Designing an antibody against a Pseudomonas Cro/CI family regulator

A lone tryptophan, set among arginines and amide side chains, distinguished the binding site on this Cro/CI family transcriptional regulator from Pseudomonas. Nothing was measured: every structure and effect described here was a computational prediction.

Target sequence: MPGKERPIDQVVRLAGGQAELARRCNTSQPRIWQCINRNQRVPADLVIPFEKAVMGEVTRHQLRPDLYPVETTEAPSE

Starting antibody Fv: VH: QVQLVQSGAEVKKPGASVKVSCKASGYTFTDYYMHWVRQAPGQGLEWMGEIDAKDGETNYNEKFNTRVTMTRDTSTSTVYMELSSLRSEDTAVYYCVLEFPGEDDSLSSYWGQGTTVTVSS VL: DIQLTQSPSFLSASVGDRVTITCSASTSSRSFEWYQQKPGKAPKLLIYTASKLQSGVPSRFSGSGSGTEFTLTISSLQPEDFATYYCHQLYGNLATFGQGTKLEIK

Here is the predicted structure of the unmutated complex.
Amino acid sequence: MPGKERPIDQVVRLAGGQAELARRCNTSQPRIWQCINRNQRVPADLVIPFEKAVMGEVTRHQLRPDLYPVETTEAPSE
Amino acid sequence: QVQLVQSGAEVKKPGASVKVSCKASGYTFTDYYMHWVRQAPGQGLEWMGEIDAKDGETNYNEKFNTRVTMTRDTSTSTVYMELSSLRSEDTAVYYCVLEFPGEDDSLSSYWGQGTTVTVSS
Amino acid sequence: DIQLTQSPSFLSASVGDRVTITCSASTSSRSFEWYQQKPGKAPKLLIYTASKLQSGVPSRFSGSGSGTEFTLTISSLQPEDFATYYCHQLYGNLATFGQGTKLEIK
């Protein structure tokens, strides 16, 4: 839906800001700034750290669905 | 004092490949994307693509997607751009470009000195 | 693909004139820049985020606009402002430059 908050914006908000997110993820504010201001994809190495930084409230599947597709129709159960 | 130092000028025949290097210093190399931009004689600036220095992930301009490869070596803080199947239209100055956001939401842009690649028969 | 259309392509003006260059984008973005390039030199960033001045850029340069329409203004043209000016936008994982505006000083 248009107008929904982007996953990166949710992560930054839930973490308490860009600097705090950078601290939680052992990365730098410039890398996060680029995600926010350049509309760039979340770097592959930050996907899991971001998910962990917000206790899974924003998931790897939401951050990079190209890297972590949701397998809702083809679960290989059993 | 950010510096981007590029490899020297190249003269190539059509159909060959060229690999231009860009050695970075004065900042934490893996924290930033590196971009490549070219400029043909008398023409405007053309963005070719970018590479994430941390993990090597790339995004290319569709125009070059089948011919360009960008790589990096974190041990030497060096980015490479290779362009294959060269044509005379690829004659240009090639720049590596660093976007450098500051702590106060400021932005700096650092450009290498440029590498002239001439493609002629 | 992102498309940036600059206007005009060429501009001739006198020292002291107010000069305006416009750029129309096909896509709205938070990131929009203006670059200055003098002959034989790499481009230099003047304006970032549409309206913020890069450090060391004289205050006679200003940027404005949002969405898809952007303007670079030189309030009182100086002889050293002879250059080609480019708009630049990065959206998602793509970037592009406008075709350039060559500014000649009479």

Antibody residues carry the prefix H: (heavy chain) or L: (light chain), and target residues carry none. Numbering is sequential along each chain. Each variant was built on and compared with the incumbent, the best design so far.

The predicted outcome of H:p.Tyr32Lys + H:p.Tyr33Arg was a less stable complex. H:Tyr32 had rested on Pro30, and H:Tyr33 on Gln34 and Gln40. The variant could not be placed reliably, leaving the cause unclear.

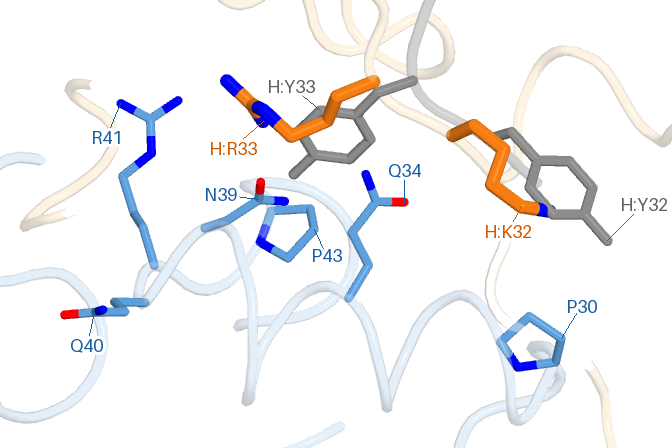
H:p.Tyr32Lys + H:p.Tyr33Arg near Pro30, Gln34 and Gln40, with old side chains gray, new ones orange and target residues blue. Only one of the repeated predictions is pictured each time, with dashes for its possible hydrogen bonds; the text goes by what most predictions agree on, which may be fewer bonds.

H:p.Tyr32Lys + H:p.Asp52Gly was modelled as probably indistinguishable from the incumbent, which stayed. Lysine still lay against Pro30, but glycine gave up the salt bridge to Arg31. The pose shifted, and new contacts, including a bridge from H:Glu50 to Arg38, may have compensated.

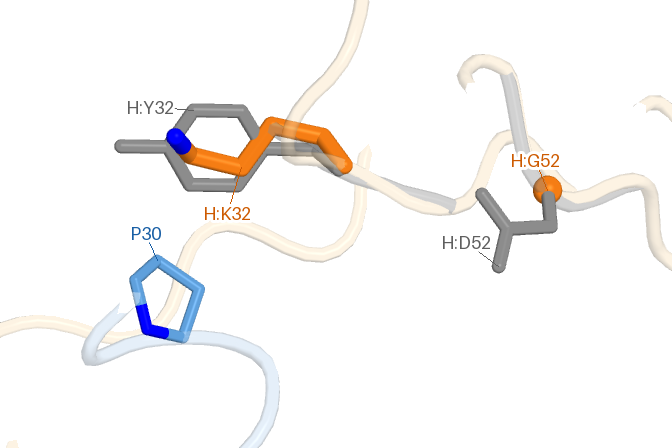
H:p.Tyr32Lys + H:p.Asp52Gly with Pro30, the old binder laid onto the new pose.

Predictions for H:p.Glu99Ile + L:p.Asn93Asp suggested poorer binding. H:Glu99 had paired with Arg38, and L:Asn93 had hydrogen-bonded to the Arg41 backbone. No dependable pose emerged, but depriving Arg38 of a countercharge was a plausible cost.

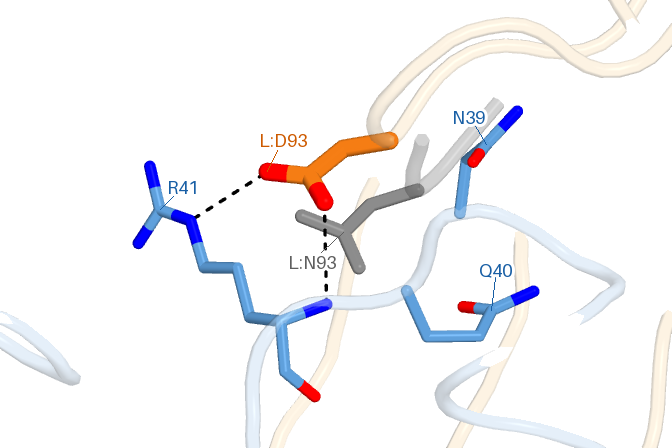
L:p.Asn93Asp beside Asn39, Gln40 and Arg41.

H:p.Glu50Ala + L:p.Arg30Trp was likely a setback, according to the model. It removed a possible repulsion between L:Arg30 and Arg6, but also the hydrogen bond from H:Glu50 to Gln40. The structure was too uncertain to apportion blame.

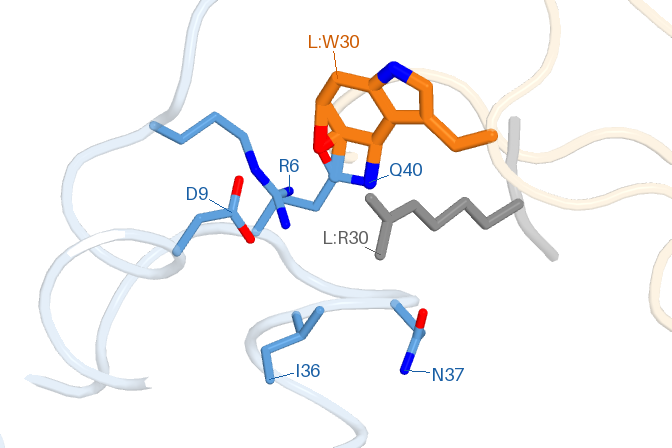
L:p.Arg30Trp near Arg6, Asp9 and Asn37.

The computed effect of H:p.Tyr33Phe + H:p.Glu99Leu was to destabilize the complex. Phenylalanine retained the ring, while leucine could not pair with Arg38. Although the pose was unresolved, a second setback involving H:Glu99 hinted that its charge mattered.

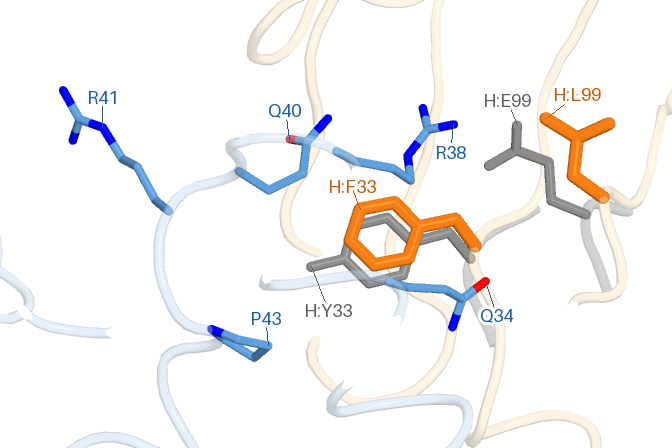
H:p.Tyr33Phe + H:p.Glu99Leu near Gln34, Arg38 and Gln40.

L:p.Ser31Asn was flagged in the prediction as probably looser than the incumbent. Serine had nestled against Arg38 and hydrogen-bonded to it. The larger amide may have fitted poorly, though there was no trustworthy structure to check.

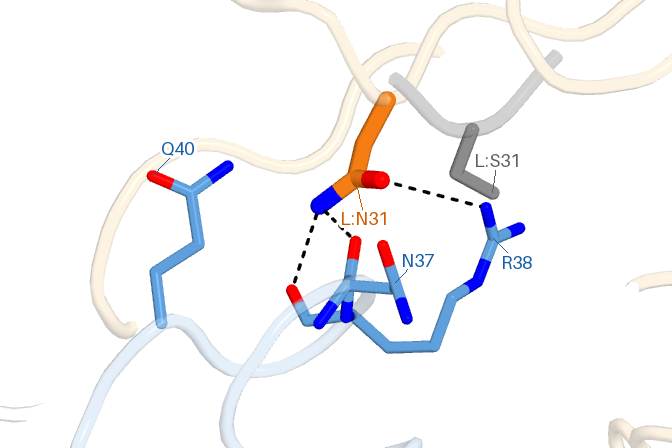
L:p.Ser31Asn beside Asn37, Arg38 and Gln40.

Modelling L:p.Ser31Ala + L:p.Asn93Leu suggested unchanged binding, and the pair was not kept. Hydrogen bonds to Arg38 and Arg41 disappeared, while L:Arg30 gained one to Asn37. The serine hydroxyl thus seemed dispensable in this combination.

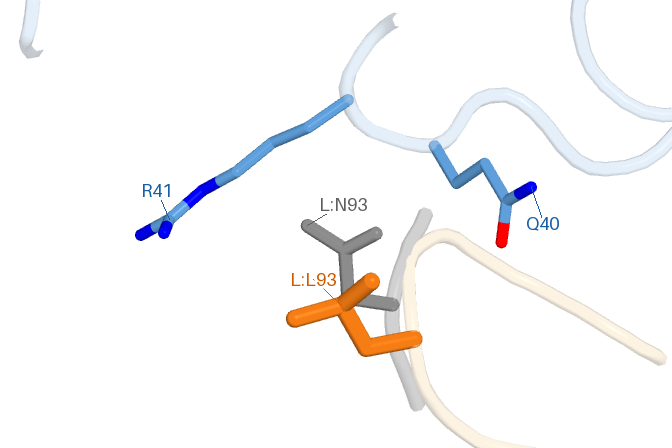
L:p.Asn93Leu beside Gln40 and Arg41.

L:p.Ser29Gly was a predicted setback. The serine had made no lasting target contact and the variant had no clear pose, so contacts offered no explanation.

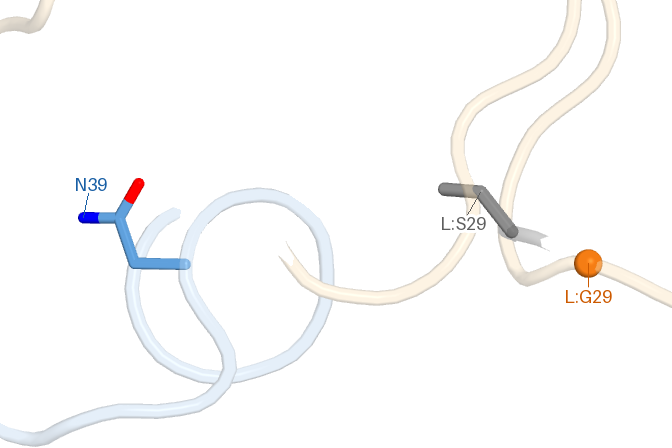
L:p.Ser29Gly near Asn39.

The predicted outcome of H:p.Lys54Ala + H:p.Pro101Val was a more stable complex, and this variant replaced the starting design as incumbent. Lysine had pressed against Arg31, whereas alanine only grazed it, perhaps relieving repulsion between positive charges. Valine preserved proline's contact with Trp33, while H:Asp105 traded its hydrogen bond to that ring for packing. Neither change was tested alone.

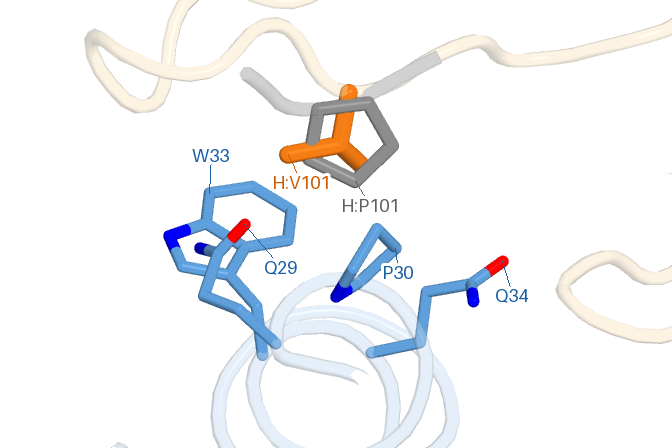
H:p.Pro101Val beside Pro30, Trp33 and Gln34.

H:p.Tyr33Arg was modelled as probably tighter than the incumbent and was carried forward. Tyrosine, by then lying against Asn39, gave way to an arginine that hydrogen-bonded to Gln40, suggesting that a long donor suited this amide. H:Asp105 regained its bond to Trp33, and L:Ser29 formed one to Asn39. The same change had fared poorly alongside H:p.Tyr32Lys in the starting design, so context apparently mattered.

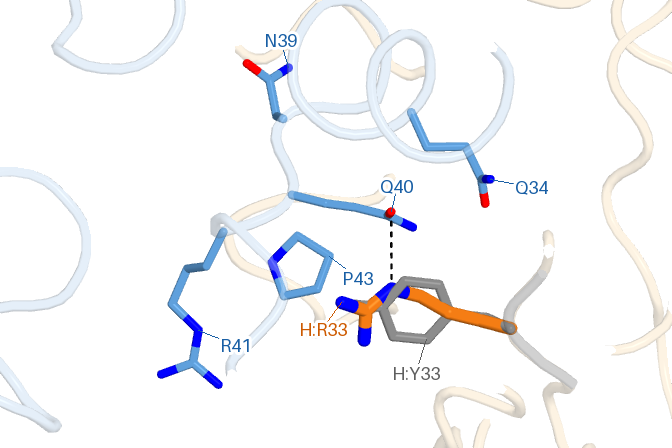
H:p.Tyr33Arg near Gln34, Asn39 and Gln40.

Predictions for L:p.Gly92Thr + L:p.Asn93Asp suggested poorer binding. Threonine kept the backbone hydrogen bond with Asn39, and aspartate added a salt bridge to Arg41. However, bonds from H:Asp105 to Trp33 and from L:Ser31 to Asn39 were lost, possibly outweighing that gain.

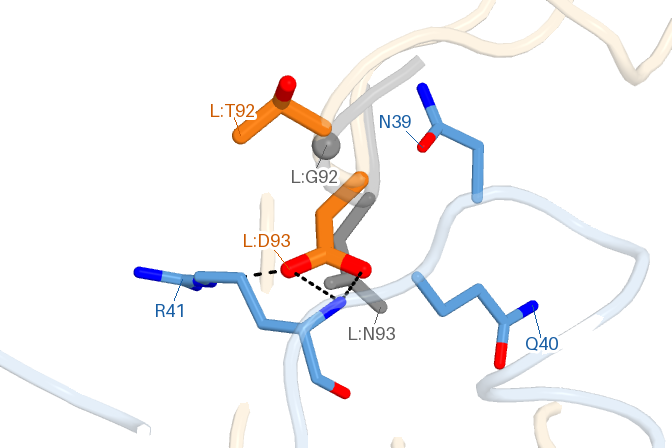
L:p.Gly92Thr + L:p.Asn93Asp beside Asn39, Gln40 and Arg41.

H:p.Asp52Arg + L:p.Tyr91Asp was computed to be a large setback. H:Asp52 had paired with Arg31, and L:Tyr91 had leaned on Asn39. No convincing pose remained. Since glycine had been tolerated in place of H:Asp52 in an earlier pair, facing Arg31 with another arginine may have cost more than losing the bridge, though removing the tyrosine ring could also have contributed.

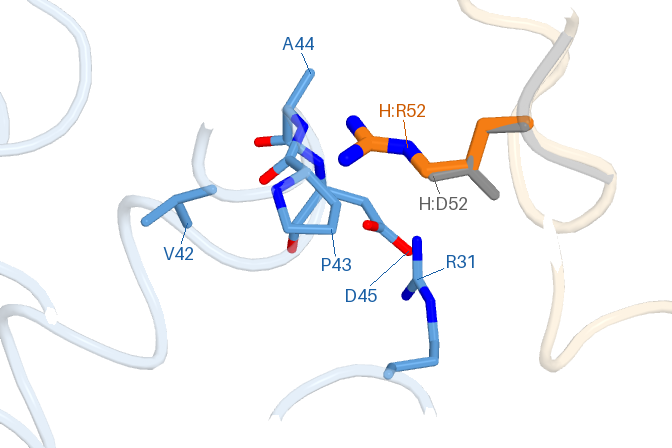
H:p.Asp52Arg near Arg31 and Asp45, the variant laid onto the earlier design's pose.

The modelled effect of H:p.Phe100Thr + L:p.Gly92Asp was to stabilize the complex, and both changes joined the incumbent. Aspartate retained the backbone bond with Asn39 and settled against Arg41 in a salt bridge, while L:Asn93 gained another hydrogen bond to that arginine. Neither H:Phe100 nor its replacement steadily touched the target, making aspartate the likelier, though unproven, contributor.

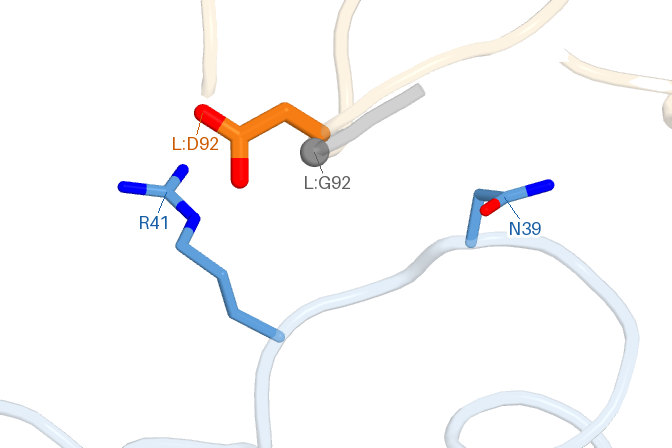
L:p.Gly92Asp beside Asn39 and Arg41.

L:p.Lys52Asn + L:p.Leu90Glu came out of the prediction as probably indistinguishable from the incumbent and was set aside. Glutamate exchanged leucine's packing on Asn39 for a salt bridge to Arg38 and a hydrogen bond to Gln40, while the other position remained out of steady contact. Arg38 already had two acidic partners, so a third may only have repaid the cost of shedding water.

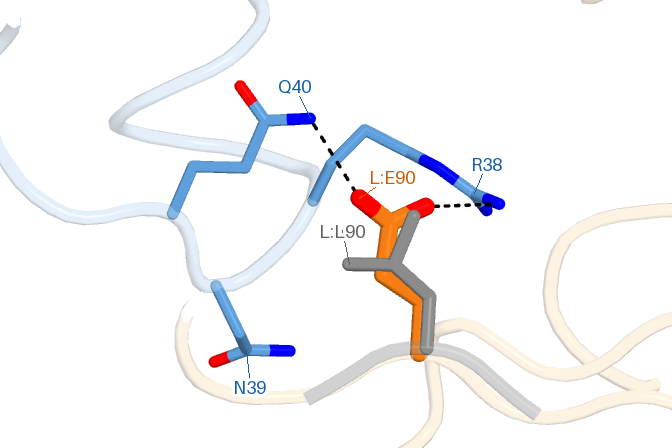
L:p.Leu90Glu beside Arg38, Asn39 and Gln40.

Modelling H:p.Asp31Leu + L:p.Asp92Gly suggested much poorer binding. Leucine still touched Ser28, but the hydrogen bonds to Ser28 and Gln34 and the packing on Pro30 vanished. Glycine surrendered the Arg41 bridge and the backbone bond with Asn39. Losing polar anchors on both chains could explain the size of the drop.

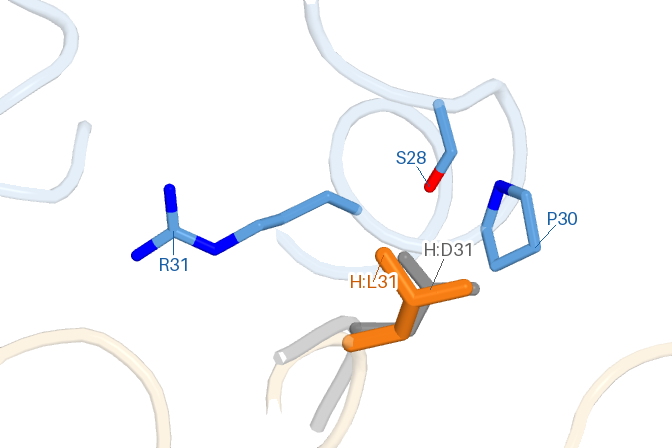
H:p.Asp31Leu near Ser28, Pro30 and Arg31.

L:p.Ala95Gly was likely a setback, by prediction. Neither residue held a target contact, yet H:Arg33 lost its bond to Gln40 and H:Asp52 its bridge to Arg31. The alanine may have supported the loop's shape and, indirectly, the wider interface.

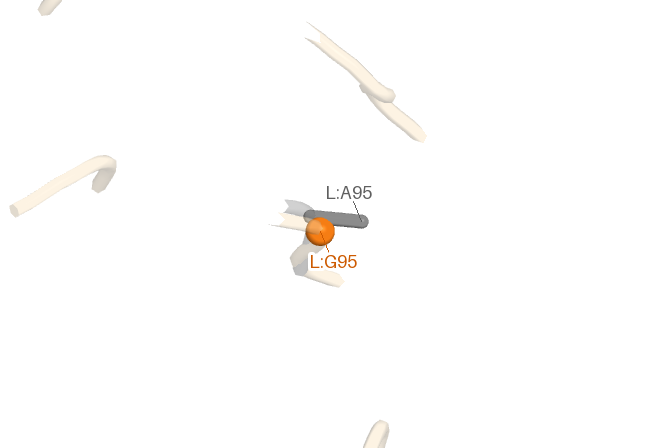
L:p.Ala95Gly, the old binder laid onto the new pose, with no target residue close enough to draw.

The expected outcome of H:p.Ala54Gly + L:p.Leu90Ile was a less stable complex. Alanine had come to rest on Arg31, which glycine scarcely reached, and isoleucine packed against Arg38 instead of Asn39. H:Asp31 also left Pro30. Either change could have disturbed a close fit.

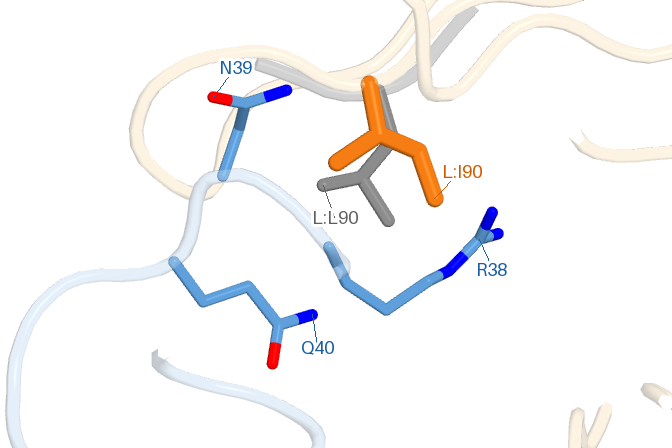
L:p.Leu90Ile beside Arg38, Asn39 and Gln40.

Predictions for H:p.Thr30Asp + H:p.Val101Trp suggested poorer binding. Aspartate, like threonine, merely brushed Arg31. Tryptophan kept the Trp33 contact and reached Gln34 and Arg38 but left Pro30, while H:Arg33 lost Gln40 and H:Leu107 lost Arg38. The bulky ring may have displaced its neighbours.

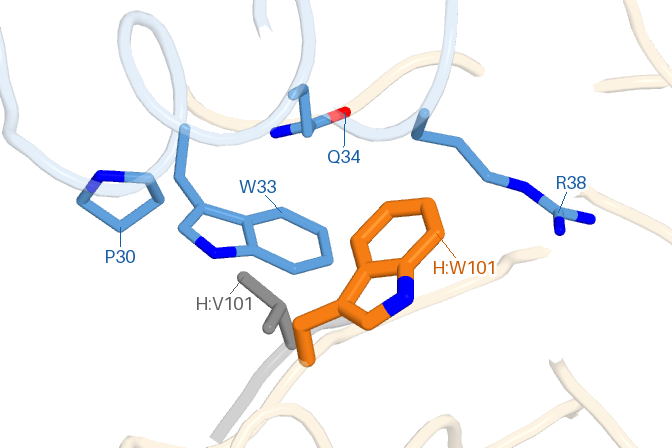
H:p.Val101Trp among Pro30, Trp33, Gln34 and Arg38.

The best design overall carried H:p.Tyr33Arg + H:p.Lys54Ala + H:p.Phe100Thr + H:p.Pro101Val + L:p.Gly92Asp. It was predicted to bind far better than the start, with a confidently modelled interface.

Final sequence: VH: QVQLVQSGAEVKKPGASVKVSCKASGYTFTDYRMHWVRQAPGQGLEWMGEIDAADGETNYNEKFNTRVTMTRDTSTSTVYMELSSLRSEDTAVYYCVLETVGEDDSLSSYWGQGTTVTVSS VL: DIQLTQSPSFLSASVGDRVTITCSASTSSRSFEWYQQKPGKAPKLLIYTASKLQSGVPSRFSGSGSGTEFTLTISSLQPEDFATYYCHQLYDNLATFGQGTKLEIK

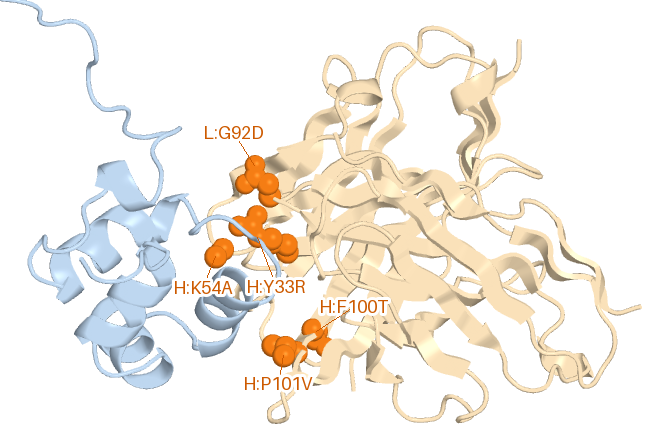
The final complex, with the target pale blue, the binder pale orange and side chains that differ from the start as orange spheres.

Taken together, the predictions favored acidic side chains facing the target's arginines: H:Asp52 and H:Asp55 at Arg31, H:Glu99 and L:Glu33 at Arg38, L:Asp92 at Arg41, and H:Glu57 at Arg64. They also favored hydrogen-bonding partners, notably H:Arg33 for Gln40 and H:Asp31 for Ser28, and compact nonpolar residues, with H:Val101 against Pro30 and Trp33 and H:Ala54 against Arg31. Most of these preferences rested on paired changes or on contacts alone.

The predictions disfavored hydrophobic replacements for H:Asp31 or H:Glu99, positive charge beside Arg31, extra bulk at L:Ser31 or H:Val101, and glycine in place of L:Ser29 or L:Ala95. An added salt bridge was not enough by itself, and was best judged alongside what happened to the surrounding contacts.